Designing a minibinder against a gammaproteobacterial SET domain methyltransferase

An isoleucine on one of the target's strands stood out at this site, with a binder loop and helix both resting against it. The target was a SET domain-containing protein-lysine N-methyltransferase from Gammaproteobacteria, and the binder had 64 residues. Every structure and mutational effect here came from computer prediction, not from measurement.

Target sequence: MHIYRDVELEQGYHFPLEGNFVVAEREEGKGNAIYAANSYRRGEMIARFTGIILPYRTQHTLQLNTNIHLLDLSFVGYLAHSCSPNVFIDMQSFEVWALGDIDAQSALTMDYAATEDVLYRQFRCLCGSPNCRHWVTGRKEQINEQGLTYLQQRGYHG

Starting binder: MKEELKKEVSKLLKEIRKEKIKKAKKGKKINYVLVSEAAIKKMDEEVLKQLIEILKNFLKRIKQ

This is the structural model for those sequences.
Amino acid sequence: MHIYRDVELEQGYHFPLEGNFVVAEREEGKGNAIYAANSYRRGEMIARFTGIILPYRTQHTLQLNTNIHLLDLSFVGYLAHSCSPNVFIDMQSFEVWALGDIDAQSALTMDYAATEDVLYRQFRCLCGSPNCRHWVTGRKEQINEQGLTYLQQRGYHG
Amino acid sequence: MKEELKKEVSKLLKEIRKEKIKKAKKGKKINYVLVSEAAIKKMDEEVLKQLIEILKNFLKRIKQ
């Protein structure tokens, strides 16, 4: 059975299967993430995805172009952010690809700045990567006042 | 112009549906794209042109 229960999809079309991917809340305010039951090797296609096209962004949309967004409340819309992500999201083909080897039971992570010009909401980053930006924005926006305050209070330099 | 763009969107969606059905009869896999009539109604001319570009590119890909 596919994760996308509210959409008619052909079985076996590489859409995410129930049990192979689990949406779960991460600990201590890190938000939700998709956990992969299986492992993947670098360059492997993990899954195809779908969604509803909207002319505006929400918390769970991914940007297709300047004014068009894909809403997904079941899979890629719940992917966590990492400044050193383990997946690449191809928004032209609607495919998720492993950027490196991914161990079973790992959270799948993307860089939100790779798809989003402007985030629905900027937020603090707890990804823990050595290259962590500590505050996440879209690729074409400036850090907002909350972000500036957060970075100053924690002694980070942009 | 806006009505012509909406007619083009509708045409592209119908063509995508036809390709989905044709491929499914052959057991072939295709990607799937959803957009509601309500969402289309909210789109101005620039957004409709961008949607048309997305749908044309998607249609080209699934016809390969």

That isoleucine was target I53. Binder V33, V35 and L51 packed against it, while binder L34 paired with its backbone. The binder's third helix also reached target L64, N65, N67 and I68. Each round was compared with the baseline, meaning the best design up to then. Mutations always refer to the binder.

1. Q50E changed a helix 3 glutamine that lay against target N65 and N67 and hydrogen-bonded to N67. Predicted affinity was higher, and E50 entered the baseline. The glutamate kept the N67 bonds and added one to N65, probably because a carboxylate accepts hydrogen bonds well from asparagine amides.

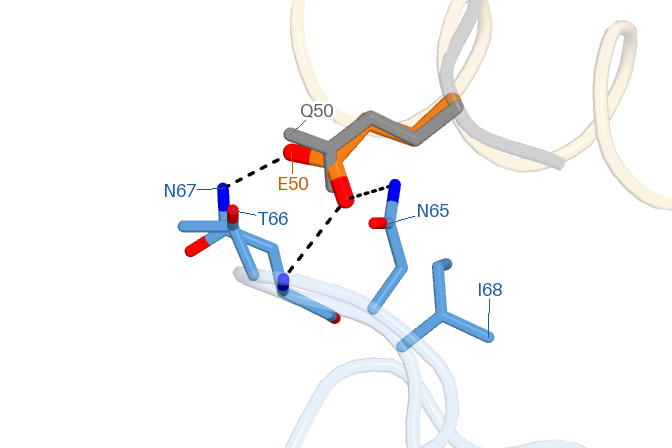
Q50E beside target N65, T66, N67 and I68, with the old side chain gray, the new one orange and target residues blue. Throughout, dashed lines are the polar contacts of just the one model drawn; some don't hold up in repeat predictions, and the text doesn't count them.

2. E50W put tryptophan in place of the glutamate bonded to target N65 and N67. The result was a large predicted loss, and E50 stayed. No reliable bound arrangement emerged. A bulky ring probably could not reproduce those polar contacts.

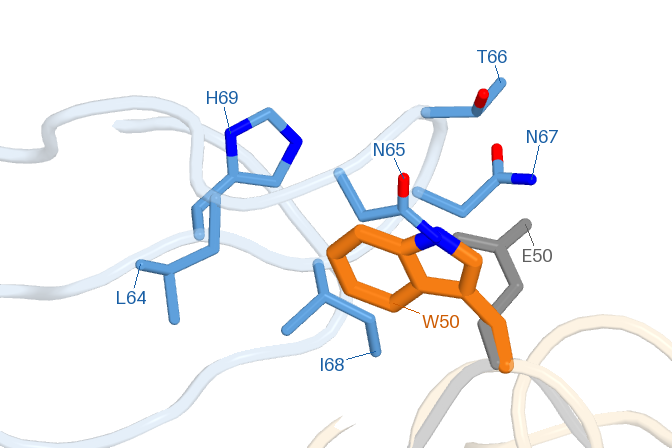
E50W laid onto the earlier design's pose, near target residues L64 to H69.

3. E50N swapped the same glutamate, the partner of both target asparagines, for a shorter amide. It underperformed badly in silico and was dropped. N50 touched target N65 but lost the hydrogen bonds, suggesting that polarity was not enough without reach.

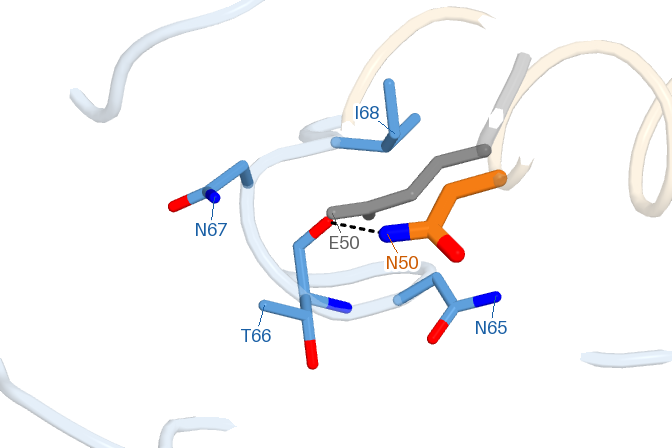
E50N with target N65, T66, N67 and I68.

4. K20A and E50A trimmed a lysine that grazed target E8 and the glutamate bonded to target N65 and N67. Together they were predicted to weaken binding sharply, so neither was kept. The model found no convincing placement. Losing the hydrogen bonds was a plausible cause, though K20A may have contributed.

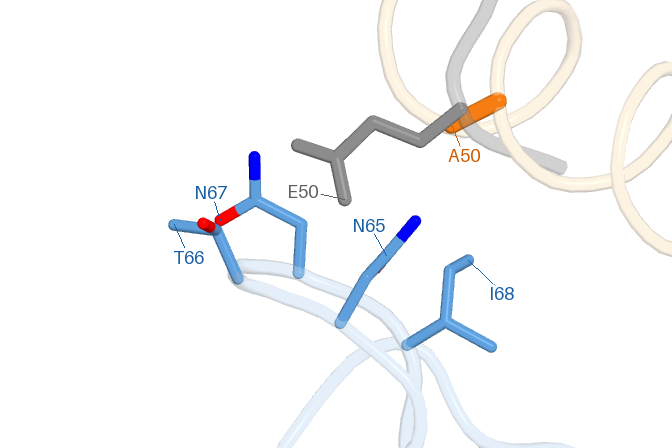
E50A with target N65, T66, N67 and I68.

5. N31Q, L51Y and F58I came together. N31 had touched target F15 and bonded to the F49 backbone, L51 had rested on target I53, and F58 had brushed target F94. Predicted affinity was far lower, and the baseline stood. Tyrosine may have crowded I53, but without a trustworthy pose the effects could not be separated.

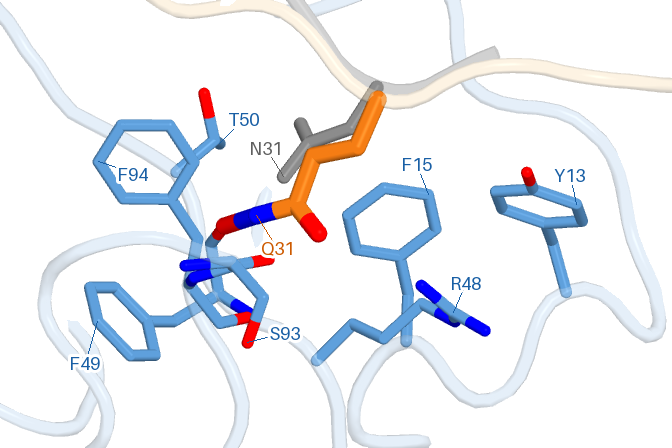
N31Q among target Y13, F15, R48, F49, T50, S93 and F94.

6. V47N replaced a helix 3 valine lying against target N67 and I68. This was predicted to diminish binding, so valine remained. N47 held on to I68 but not N67, and binder E50 lost its bond to target N65. An amide was probably a poorer neighbor for the nonpolar I68.

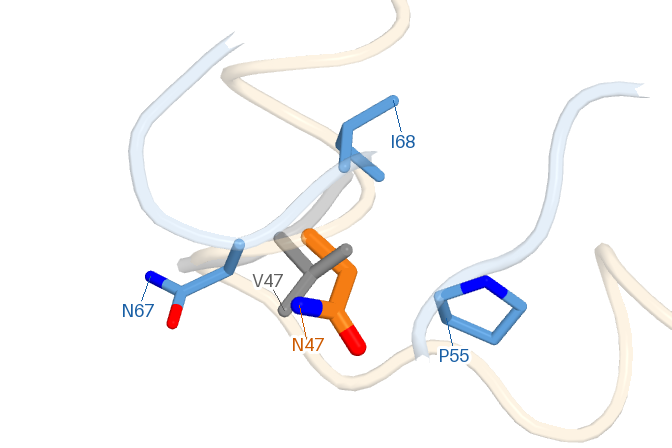
V47N near target P55, N67 and I68.

7. L34V and E50Q altered the leucine whose backbone paired with target G51 and I53, and the glutamate bonded to target N65 and N67. The pair strongly outperformed the baseline in silico and was adopted. V34 kept the pairing and packed on target I52, while binder Y32 gained a backbone bond to G51 and binder F58 settled on target F94. Q50 bonded only to N67. This design differed from the start by L34V alone, which isolated valine's benefit. Its β-branched side chain likely favored the extended backbone needed for strand pairing.

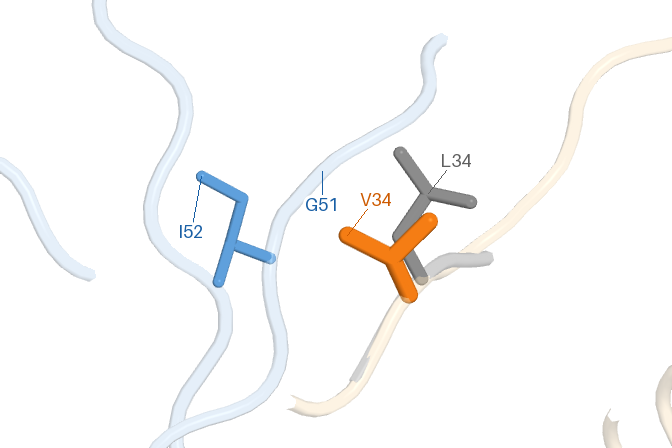
L34V alongside target G51 and I52.

8. V34T introduced a hydroxyl where valine touched target I52 and paired with G51 and I53. Predicted affinity was essentially unchanged, and V34 stayed. Threonine, also β-branched, made the same contacts, suggesting that shape mattered more here than hydrophobicity.

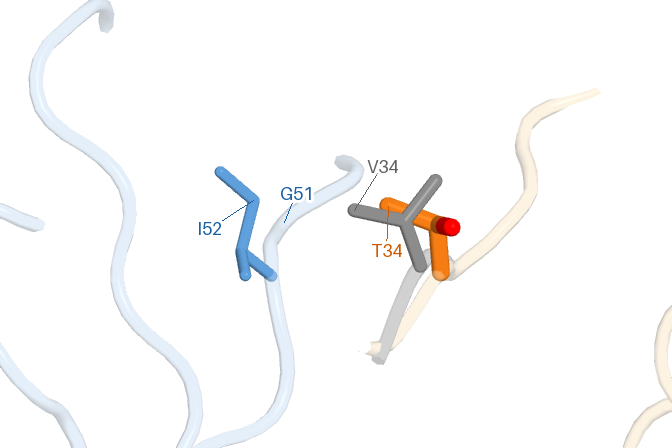
V34T alongside target G51 and I52.

9. K28L and L51G changed a loop lysine with no regular partner and the leucine on target I53. A steep predicted loss followed, and both were discarded. No dependable complex was modelled. Glycine would have removed the packing and could have loosened helix 3, though it was not tested alone.

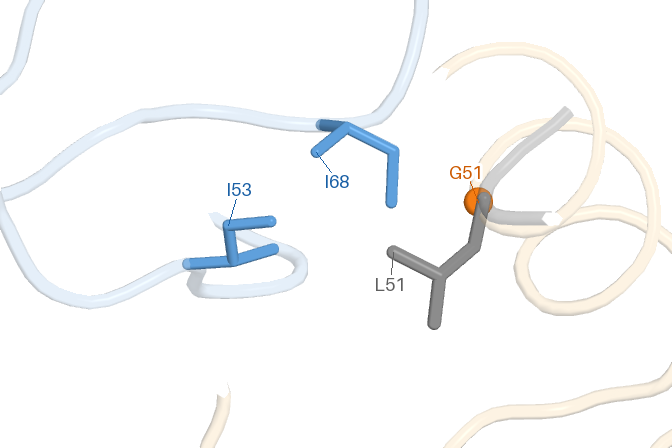
L51G next to target I53 and I68.

10. K29L, A39L and I54A were combined. K29 had no lasting contact in this baseline, A39 skimmed target I53 and P55, and binder I54 packed on target L64 and I68. The trio underperformed in silico and was set aside. The binder shifted, with L29 reaching target Y13 and L39 meeting P55, while A54 only grazed L64 and N65. The new contacts may not have repaid the nonpolar packing lost at position 54.

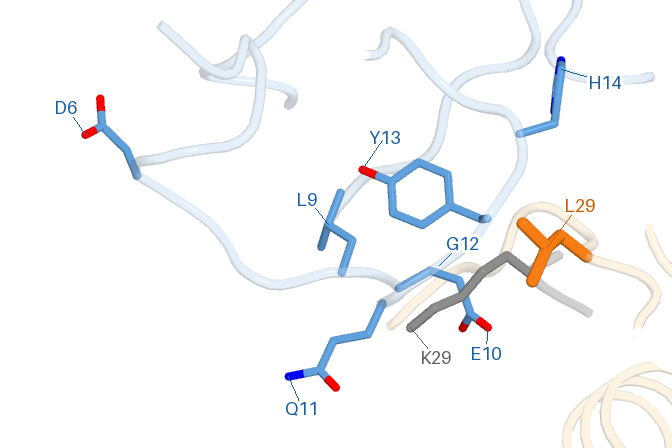
K29L near target D6 and the stretch from L9 to H14.

11. K29H, V35F and A39Y placed rings at the unengaged lysine, the valine on target I53, and the alanine just within reach of target I53 and P55. Predicted affinity was much lower, leaving the baseline intact. H29 met target Y13 and F15, F35 stayed on I53, and Y39 lay against target L54, P55 and Y56. However, the binder moved and lost its bonds to the backbone of target F49 and G51, so the added bulk perhaps disturbed the strand pairing.

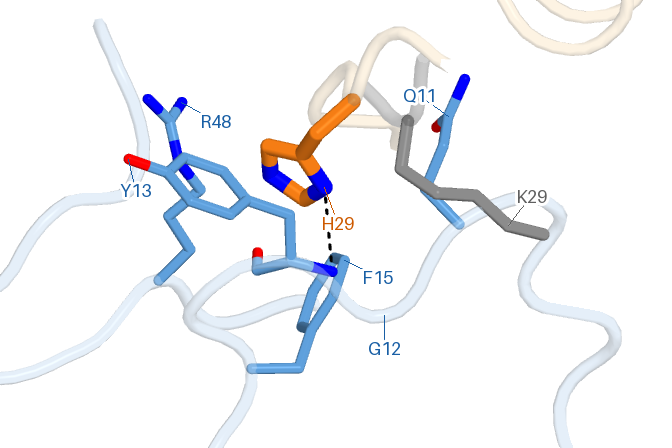
K29H with target Q11, G12, Y13, F15 and R48, the old binder laid onto the new pose.

12. K20F, V34T and Q50E changed a lysine without a steady partner, the valine paired with target G51 and I53, and the glutamine bonded to target N67. They gave a predicted gain, and all were carried forward. E50 again bonded to both N65 and N67, T34 kept the pairing but lost its packing on I52, and F20 found no consistent contact. Rounds 1 and 8 made glutamate the likeliest contributor, without ruling out the others.

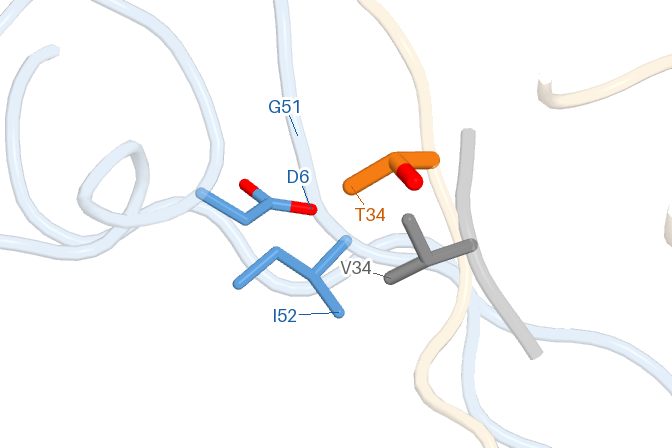
V34T with target D6, G51 and I52.

13. V33G, T34V and V35D rewrote the pairing segment, where V33 touched target I53 and F94, T34 bonded to the G51 and I53 backbone, and V35 touched I53. The set was predicted to weaken binding greatly and was not kept. The strand slipped, with D35 taking over the backbone bonds and G33 hardly reaching the target. Binder F20 and K23 gained contacts, but these apparently could not offset losing the valines that flanked position 34.

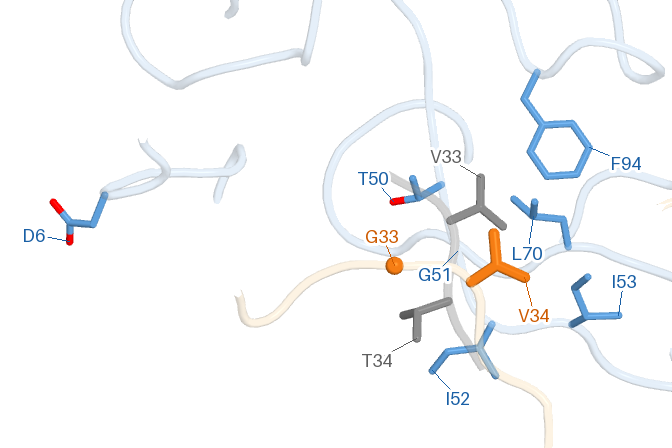
T34V and V33G with target D6, T50 to I53, L70 and F94.

14. R17Q, V47R and L51K replaced an arginine that brushed target D6, the valine on target N67 and I68, and the leucine on target I53. The baseline survived, as the variant showed a heavy predicted loss. It had no credible docked position. Long, charged side chains probably sat poorly against the two isoleucines.

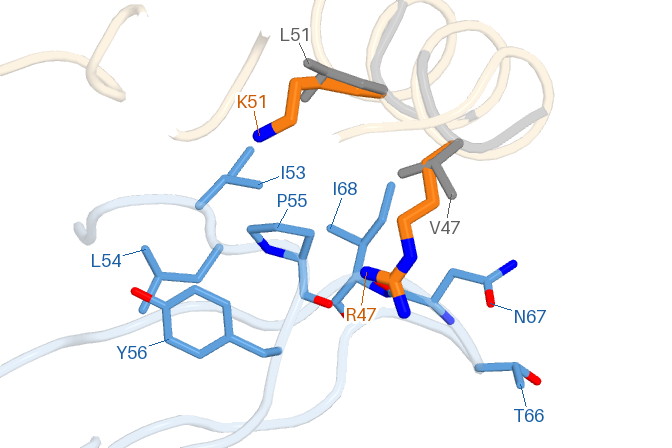
L51K and V47R laid onto the earlier design's pose, near target I53 to Y56 and T66 to I68.

15. L51V shortened the leucine resting on target I53. Even this conservative mutation was predicted to diminish binding severely, and leucine was retained. V51 touched target I68 instead of I53. It likely lacked the reach, and valine also suits helices less well.

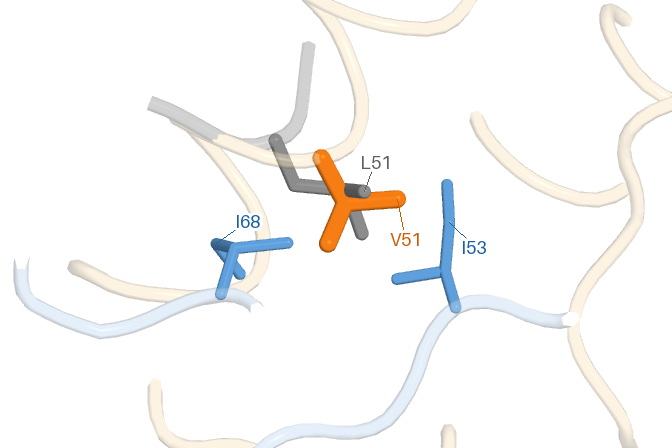
L51V next to target I53 and I68.

16. K25R, Y32G and K42M changed a loop lysine with no stable contact, a tyrosine that touched target V7 and paired with G51, and a lysine grazing target P55 and Y56. The combination was predicted to boost binding and became the baseline. In a shifted pose, R25 paired with the target E8 backbone and formed a salt bridge to E10, while M42 packed on P55 and Y56. G32 made little contact and binder N31 left target R48 and F49, but binder F20 reached target T50 and K23 paired with E10. Glycine may have let the loop rearrange, although no mutation was isolated.

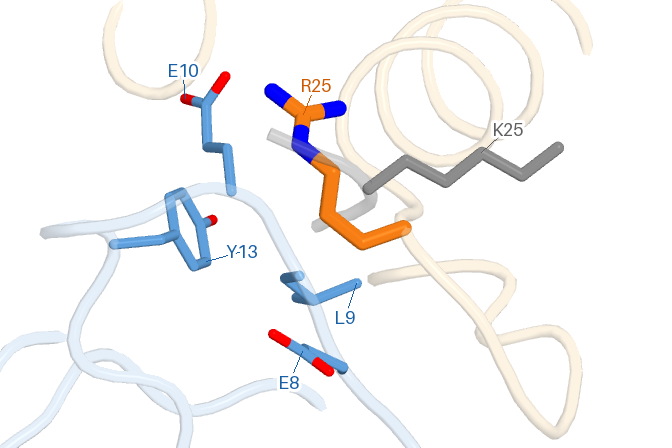
K25R with target E8, L9, E10 and Y13.

That design was the best overall, with a confidently modelled interface and far higher predicted affinity than the start. It carried K20F, K25R, Y32G, L34T, K42M and Q50E.

Final binder: MKEELKKEVSKLLKEIRKEFIKKARKGKKINGVTVSEAAIKMMDEEVLKELIEILKNFLKRIKQ

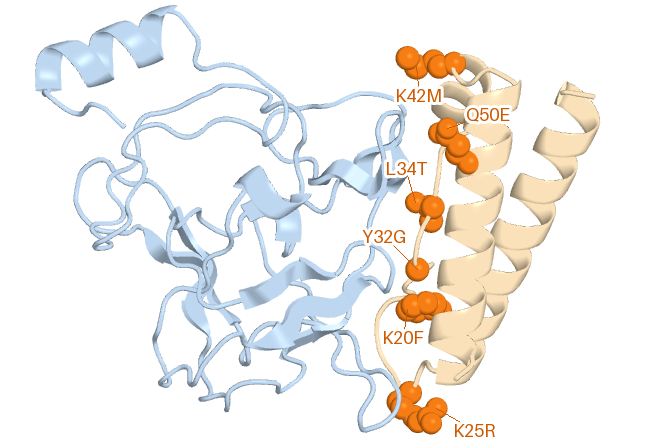
The final complex, with the target pale blue, the binder pale orange and side chains that differ from the start as orange spheres.

For this target, the predictions favor a β-branched valine or threonine at binder position 34, its backbone paired with target G51 and I53. They favor nonpolar cover around target I53, I68 and F94, supplied by binder V33, V35, V47, L51 and I54, with the clearest evidence for L51 and V47. Position 50 needs the length and polarity to bond with the target asparagines, and glutamate was preferred over glutamine.

Less certain, because they arrived alongside other changes, are basic residues at binder positions 23 and 25 facing target E10, and methionine at 42 against target P55 and Y56. The predictions argue against shortening L51, making position 47 polar, putting a short or bulky residue at 50, or stripping the valines from either side of position 34.